# Mutating a minibinder against a bacterial MPN domain protein

The target is a bacterial MPN domain-containing protein, possibly a single domain of a longer chain. The binder is a 93-residue minibinder.

Target sequence: MAHKKEVIRISRGAIDLLLVEARANPNIECCGLLGGRDGLISAVLPAKNALQSAKAYEIASEELFALFRRTRAEALEHLGIYHSHPKGENSPSPLDLERAFYPDAAYLIISPDLNASHPVRAFRIVAGRARELPLEIV

Starting binder: MRRFSRAERREIRKEAAEQYIEIFDRFEENEDADYLSEEEIQELQRIYDREREKVKVFGLLDILSPAILRNMDRADIRQMKRELKKFAAYLNQ

Predicted complex (target, then binder):
């Protein structure tokens, strides 16, 4: 039982990239994978939102497979998955809970709102239940 | 066909992932092969087709189309096997 790590560690550079991406198109959920080493998220691997929607995202299978290959080519572990909520709160929606198939991953949800006090929030999602995790920016 | 409960769908997904892992294990034992054989791909596709309608969304298995399977080298298979093991382990909860 790994009780001592309830904190998601992420580099400042990765946070900045996530915010830039989420703010670039306020009408489409951005999405992608998060990579790193030794539990530190340090790489953002953007994907196209195949739905082109502000309310949902989907990564096409070929692109998702290519992103898994890219993590290996760059010597990164797959540490997380992210998307933005251009409309509404940056907490998991019912659809987010239903579609969360990476229980070992950190789910980061980004608000593009410049006034958000917590524009990036992190969750673990297992069996349709979300638990928020604190972020540590390193 | 009747609707399956959330628990039944989890078990179906777990068993399918374990069958994929078993086939990948057998592939890895054959050090002469660089890619899955067409027979191995058809075996995987039969598992998927048989069970997919029961669960509606199969998670990680939904990304492993025949085209992707044909393109996976040994390193890809090892990586995907690790992901499938995580997926199957969490489905016991």

The site includes a helical stretch of the target, with E62, F65, F68, R69 and R72, and a loop running from F101 to D104. Both mix hydrophobic and charged side chains.

All structures and binding effects here come from computation, not experiment. Each round mutates the incumbent, the best design so far, and compares the variant with it. The starting binder is the first incumbent.

## Round 1

The binder changes from I to L at position 68 and E to Q at position 83. The variant's predicted affinity is maintained, so the incumbent stays.

In helix 4, I68 rests against target S61, E62 and F65; leucine, branched differently, loses F65. In helix 5, Q83 touches target F68 just as glutamate does, suggesting that this contact needs no charge.

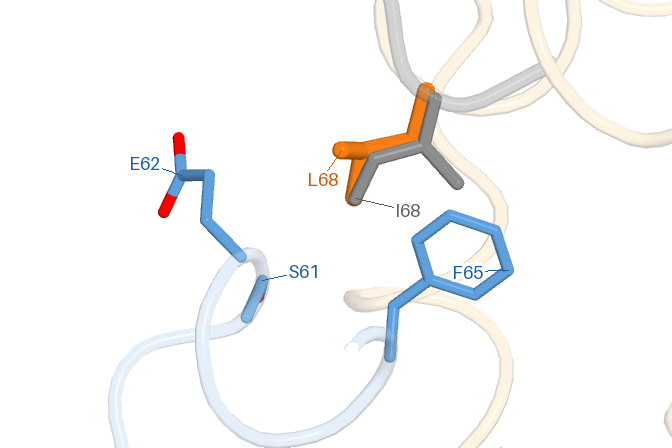
I to L at binder position 68 near target S61, E62 and F65, with the old side chain gray, the new one orange and target residues blue. Each close-up shows one of several predicted models, with close polar atoms joined by dashes; a bond that most other predictions lack is treated as absent in the text.

## Round 2

The mutation is Q to N at position 93. The complex is predicted to bind about as tightly as the incumbent, which remains.

Q93, the binder's last residue, leans on target V126. The shorter asparagine makes no lasting contact, so this terminal interaction probably contributes little.

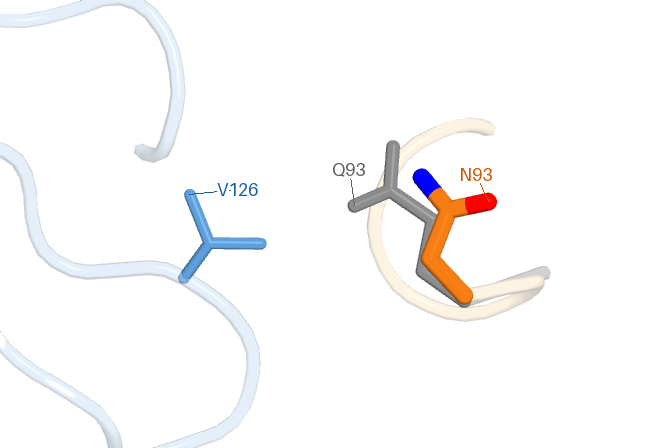
Q to N at binder position 93, with target V126.

## Round 3

The mutation is R to A at position 6. Predicted affinity stands level with the incumbent's, and the mutation is not kept.

R6, in binder helix 1, only grazes target A127 and R129, while alanine brushes target E98. Binder R9 and R13 gain salt bridges to E98, with no evident net benefit.

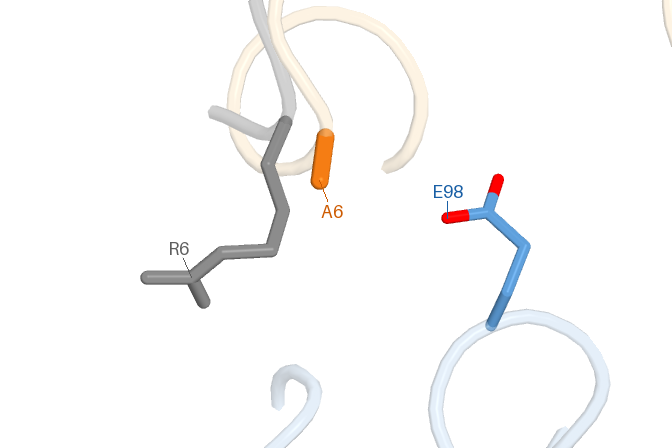
R to A at binder position 6 near target E98, with the old binder overlaid on the new pose.

## Round 4

This round combines N to F at position 71 with D to E at position 76. Predicted affinity falls sharply, and the incumbent stays.

In the incumbent, N71 of helix 4 makes a backbone hydrogen bond to target R69. D76 of helix 5 lies against target F65 and R69 and forms salt bridges with R69 and R72. The variant cannot be placed reliably, so its contacts are unknown. Either the bulky ring or the longer acid could be responsible.

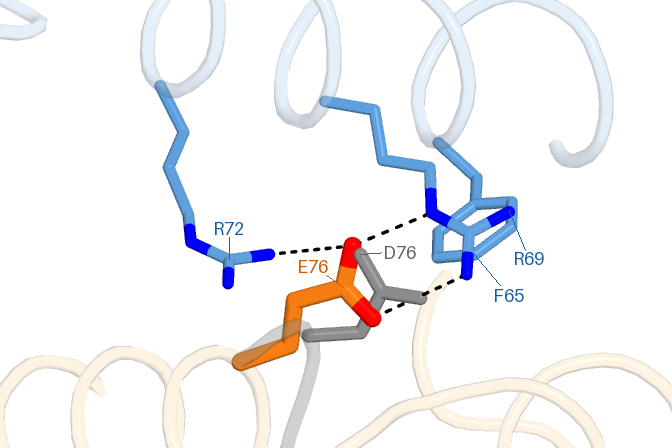
D to E at binder position 76, with target F65, R69 and R72.

## Round 5

The mutations are I to L at position 63 and N to Q at position 71. The modelled complex binds about as tightly as the incumbent, so neither is retained.

In binder helix 3, L63 keeps isoleucine's contacts with target S61 and L64 but loses F68. The longer Q71 preserves the backbone bond to target R69, touches F65 and hydrogen-bonds to E62. Gains and losses may cancel.

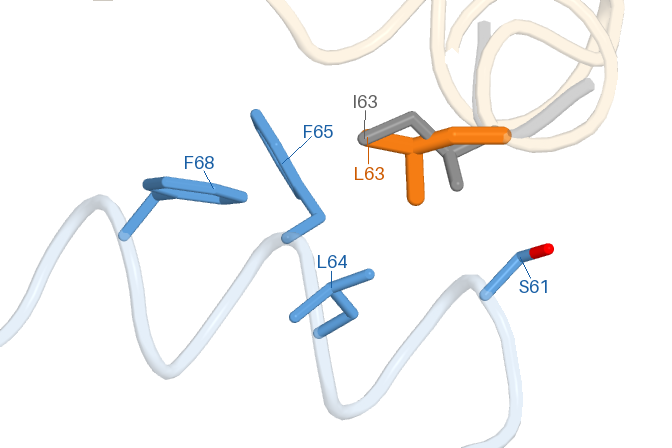
I to L at binder position 63, with target S61, L64, F65 and F68.

## Round 6

The binder changes from N to S at position 71 and F to Y at position 87. Computed affinity is level with the incumbent's, and both are set aside.

S71 still bonds to target R69, as suits an interaction made through the backbone. In helix 5, Y87 meets target F101 as phenylalanine does, the added hydroxyl leaving the ring available for packing.

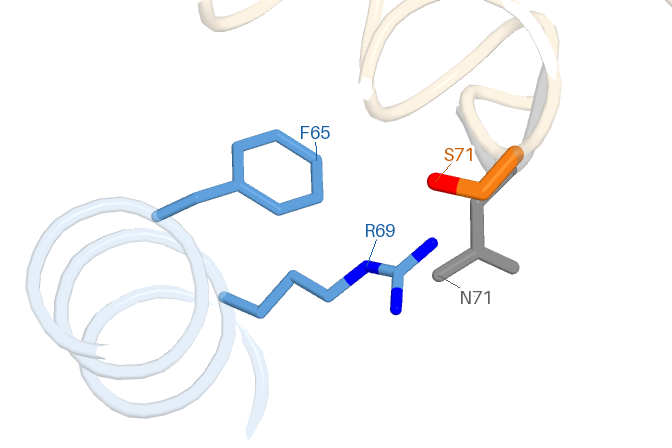
N to S at binder position 71, with target F65 and R69.

## Round 7

The mutation is Q to I at position 79. The variant's predicted affinity decreases steeply, and it is dropped.

Q79, in binder helix 5, lies against target F68 and hydrogen-bonds to its backbone and to T71 and R72. Isoleucine's side chain cannot make these bonds and merely touches R72. Binder D76 also loses its packing against target R69. This single mutation suggests that the amide's hydrogen bonds anchor the helix.

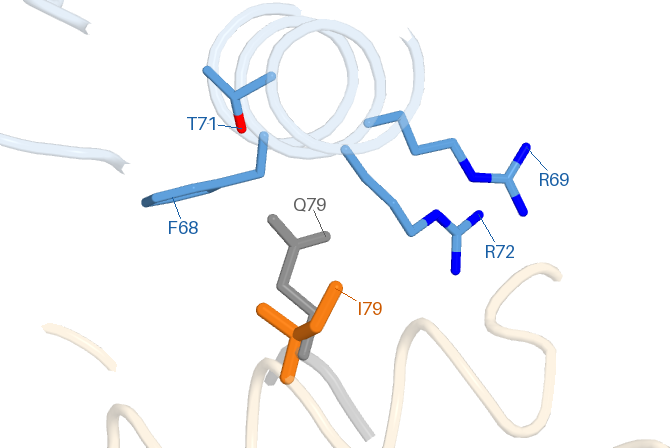
Q to I at binder position 79, with target F68, R69, T71 and R72.

## Round 8

The mutations are R to N at position 6 and M to L at position 72. The complex is predicted to bind less tightly than the incumbent, which stays.

Binder N6 loses arginine's faint contacts, while L72, in a loop, touches target F65 as methionine does. The contacts do not explain the decline. Since alanine is tolerated at position 6, leucine's fit is a suspect, but neither mutation is tested alone.

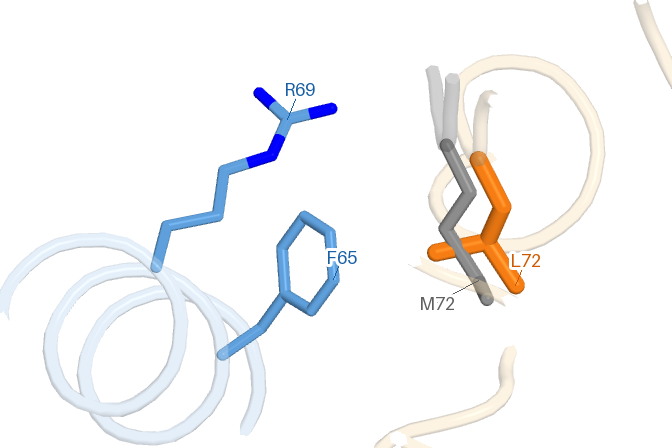
M to L at binder position 72, with target F65 and R69.

## Round 9

This round pairs G to N at position 59 with D to E at position 76. Predicted affinity stands far below the incumbent's, and both are discarded.

Binder G59 sits in a loop, just within reach of target F101, and D76 pairs with the target's arginines. No dependable pose emerges. Replacing glycine may strain the loop, but E76 is shared with round 4.

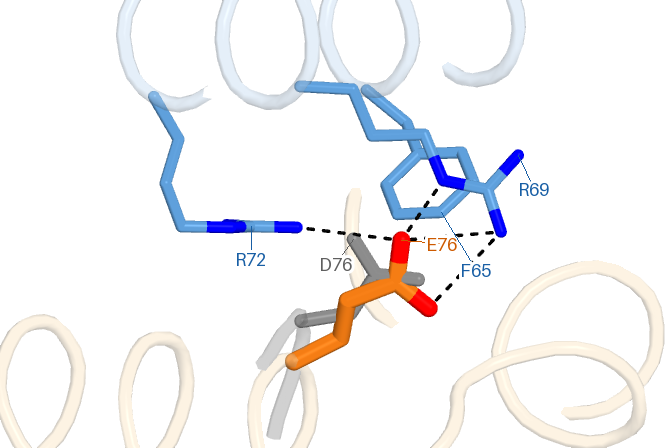
D to E at binder position 76, with target F65, R69 and R72.

## Round 10

The mutations are D to E at position 76 and Y to F at position 90. Predicted affinity drops greatly, leaving the incumbent in place.

Y90, in binder helix 5, rests against target P103 and D104 and hydrogen-bonds to D104. Phenylalanine lacks the hydroxyl, and the variant's placement is uncertain. However, that bond also disappears in rounds 1 and 5 without apparent cost. Suspicion falls on the recurring E76, whose extra methylene may misplace the charge.

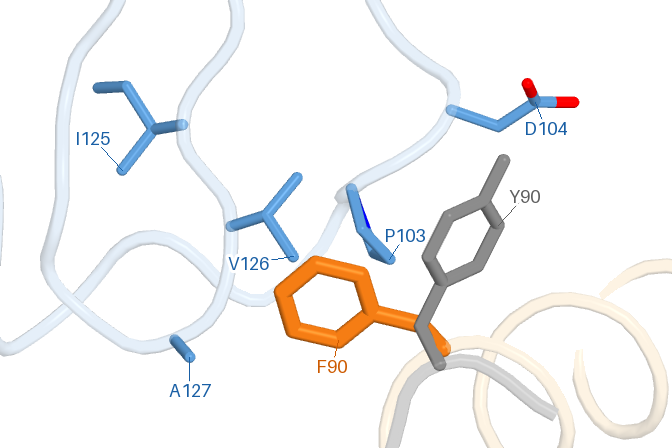
Y to F at binder position 90 near target P103, D104 and V126, with the variant overlaid on the earlier design's pose.

## Round 11

The mutation is D to S at position 62. The complex is predicted to bind more tightly than the incumbent and replaces it.

In binder helix 3, D62 skims target S61; serine skims both S61 and L64. Elsewhere, binder R9 and R13 bridge to target E98 and R10 meets A127, while binder V57 loses its packing against F101. Those bridges bring no gain in round 3, so the benefit may instead come from removing a charge near the target's hydrophobic L64.

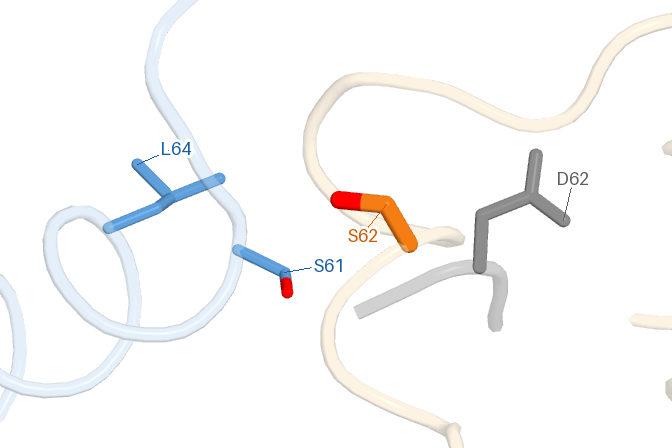
D to S at binder position 62, with target S61 and L64.

## Round 12

The binder changes from L to I at position 60 and D to Y at position 73. Computed affinity stands far below the new incumbent's, so neither is kept.

In the incumbent, L60 of helix 3 nestles against target F68 and Y102, with a backbone hydrogen bond to Y102. D73, in a loop, lightly contacts target R69 and R72. The variant has no trustworthy pose. Isoleucine's branch near the backbone may fit poorly, or losing an acid near the arginines may hurt.

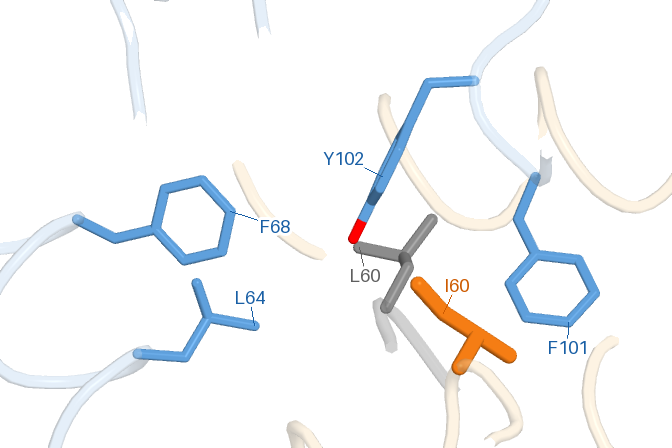
L to I at binder position 60, with target L64, F68, F101 and Y102.

## Round 13

The mutations are L to M at position 60 and F to W at position 87. The variant's predicted affinity is maintained, and the incumbent stays.

Flexible M60 preserves leucine's contacts and adds target F101, while W87 keeps the aromatic contact with F101. Binder helix 1 loses its links to target E98 and A127, further suggesting that they are dispensable.

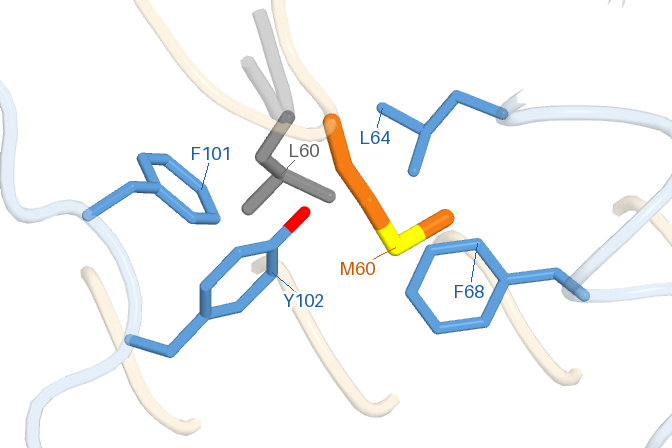
L to M at binder position 60, with target L64, F68, F101 and Y102.

## Round 14

The mutation is D to Q at position 76. The complex is predicted to bind far less tightly than the incumbent and is discarded.

Glutamine is longer and neutral, so it cannot reproduce aspartate's salt bridges to target R69 and R72. The model finds no convincing placement. This round isolates position 76, and together with the glutamate variants it suggests that short reach matters, probably along with charge.

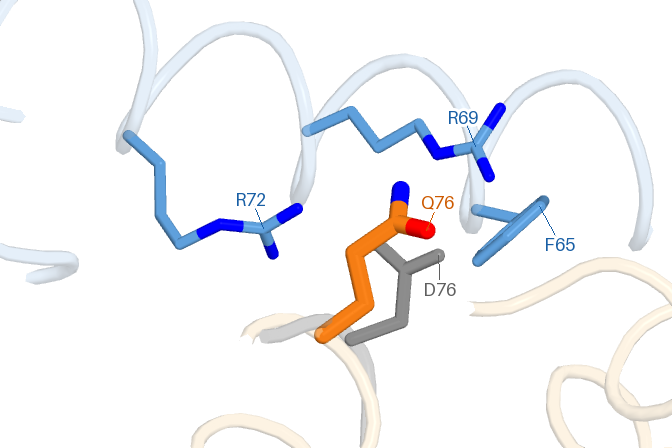
D to Q at binder position 76 near target F65, R69 and R72, with the variant overlaid on the earlier design's pose.

## Round 15

The mutations are F to G at position 58 and N to R at position 71. Predicted affinity stands above the incumbent's, and both are carried forward.

Binder R71 keeps the backbone bond to target R69 and adds a salt bridge to E62, a natural partner for a long, positive side chain. In the binder's loop, G58 gives up phenylalanine's packing against target R99 and F101, only brushing F101, which binder K56 now contacts. Binder K86 also gains a hydrogen bond to the backbone of target H78. Either mutation could drive the improvement.

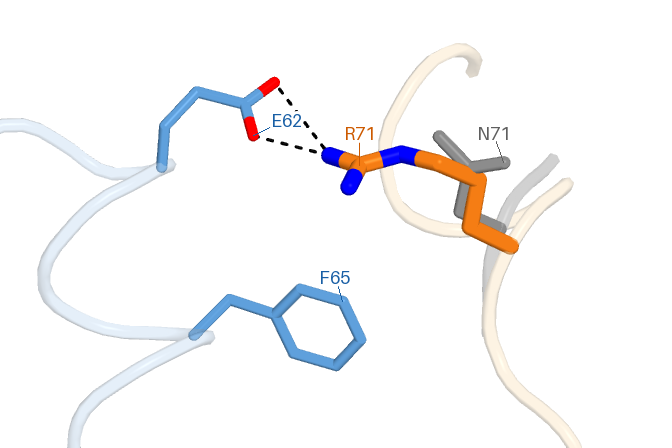
N to R at binder position 71, with target E62 and F65.

## Round 16

The binder changes from R to A at position 6 and F to Y at position 87. The variant's predicted affinity increases, making it the incumbent.

In the preceding design, binder R6 lies near the similarly charged target R129; alanine removes that likely repulsion. Y87 rests against target P103, as F87 does by this stage. Binder K56 trades proximity to target R99 for a salt bridge with E98. Both mutations appear earlier without benefit, so their value may depend on each other or on the intervening changes.

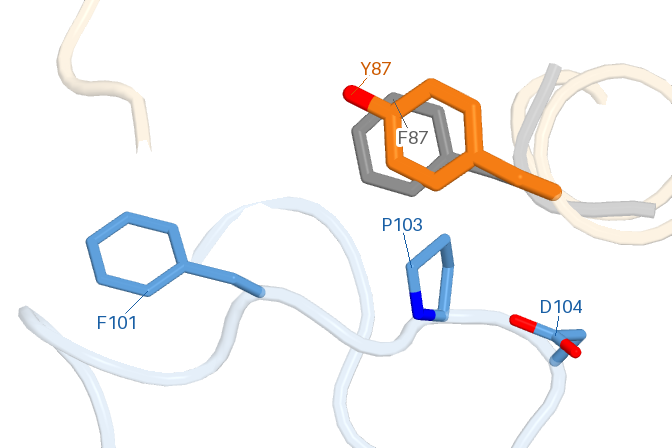
F to Y at binder position 87, with target F101, P103 and D104.

## Round 17

The mutations are V to W at position 57 and G to Y at position 58. The modelled complex binds less tightly than the incumbent, which stays.

Both loop residues originally graze target F101. W57 finds no steady partner, while Y58 lies against target R99 and F101. Binder K56 loses its hold on E98 and F101, although R9 and R13 regain bridges to E98. The added bulk may displace the lysine.

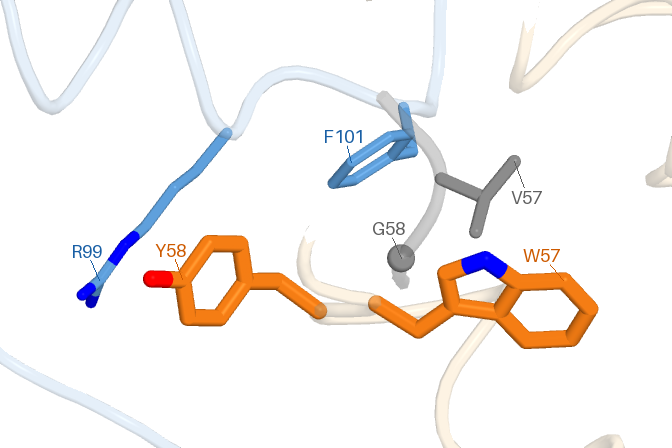
V to W at binder position 57 and G to Y at position 58, with target R99 and F101.

## Round 18

The mutations are Y to N at position 87 and L to W at position 91. Predicted affinity stands below the incumbent's, and neither is kept.

In binder helix 5, N87 still touches target P103, and W91 contacts it more fully than leucine does. Binder K56 again loses target E98. That loss, or the missing ring at position 87, may outweigh the new packing.

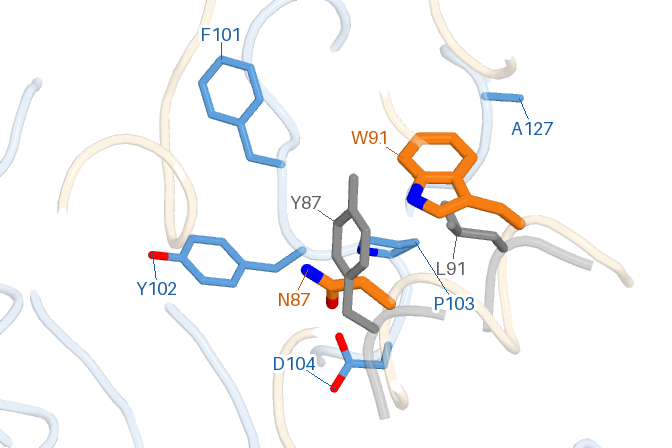
Y to N at binder position 87 and L to W at position 91, with target F101, Y102, P103 and D104.

## The final design and what the target favors

The best design comes from round 16. It carries A6, G58, S62, R71 and Y87, has a confidently modelled interface, and is predicted to bind far more tightly than the starting binder.

Final binder: MRRFSAAERREIRKEAAEQYIEIFDRFEENEDADYLSEEEIQELQRIYDREREKVKVGGLLSILSPAILRRMDRADIRQMKRELKKYAAYLNQ

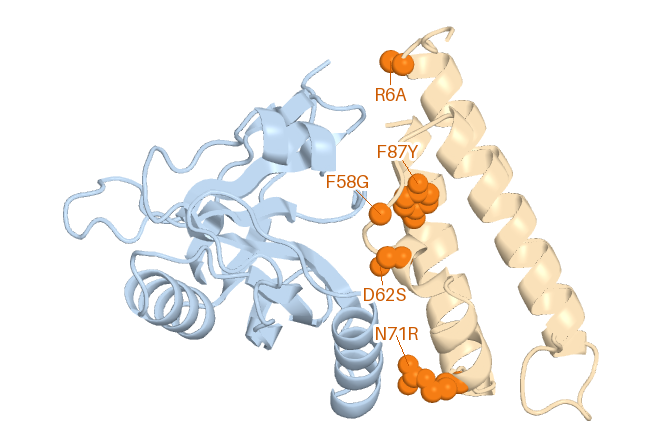
The final complex, with the target pale blue, the binder pale orange and side chains that differ from the start as orange spheres.

The predictions most clearly favor two polar anchors in binder helix 5: a short acid, D76, facing target R69 and R72, and an amide, Q79, hydrogen-bonding to target T71, R72 and the F68 backbone. Beside them, hydrophobic binder residues L60, I63, I68 and M72 cover the target patch formed by L64, F65 and F68. Aromatic rings at binder positions 87 and 90 suit the target's loop around P103.

At the edges, the predictions favor a small, neutral residue at binder position 62. More tentatively, because the mutations come in pairs, they favor binder R71 opposite target E62, binder K56 within reach of target E98, and small residues at binder positions 6 and 58.

They argue against lengthening or neutralizing binder D76, replacing Q79 with a hydrophobic residue, and crowding positions 57 and 58 with large rings together.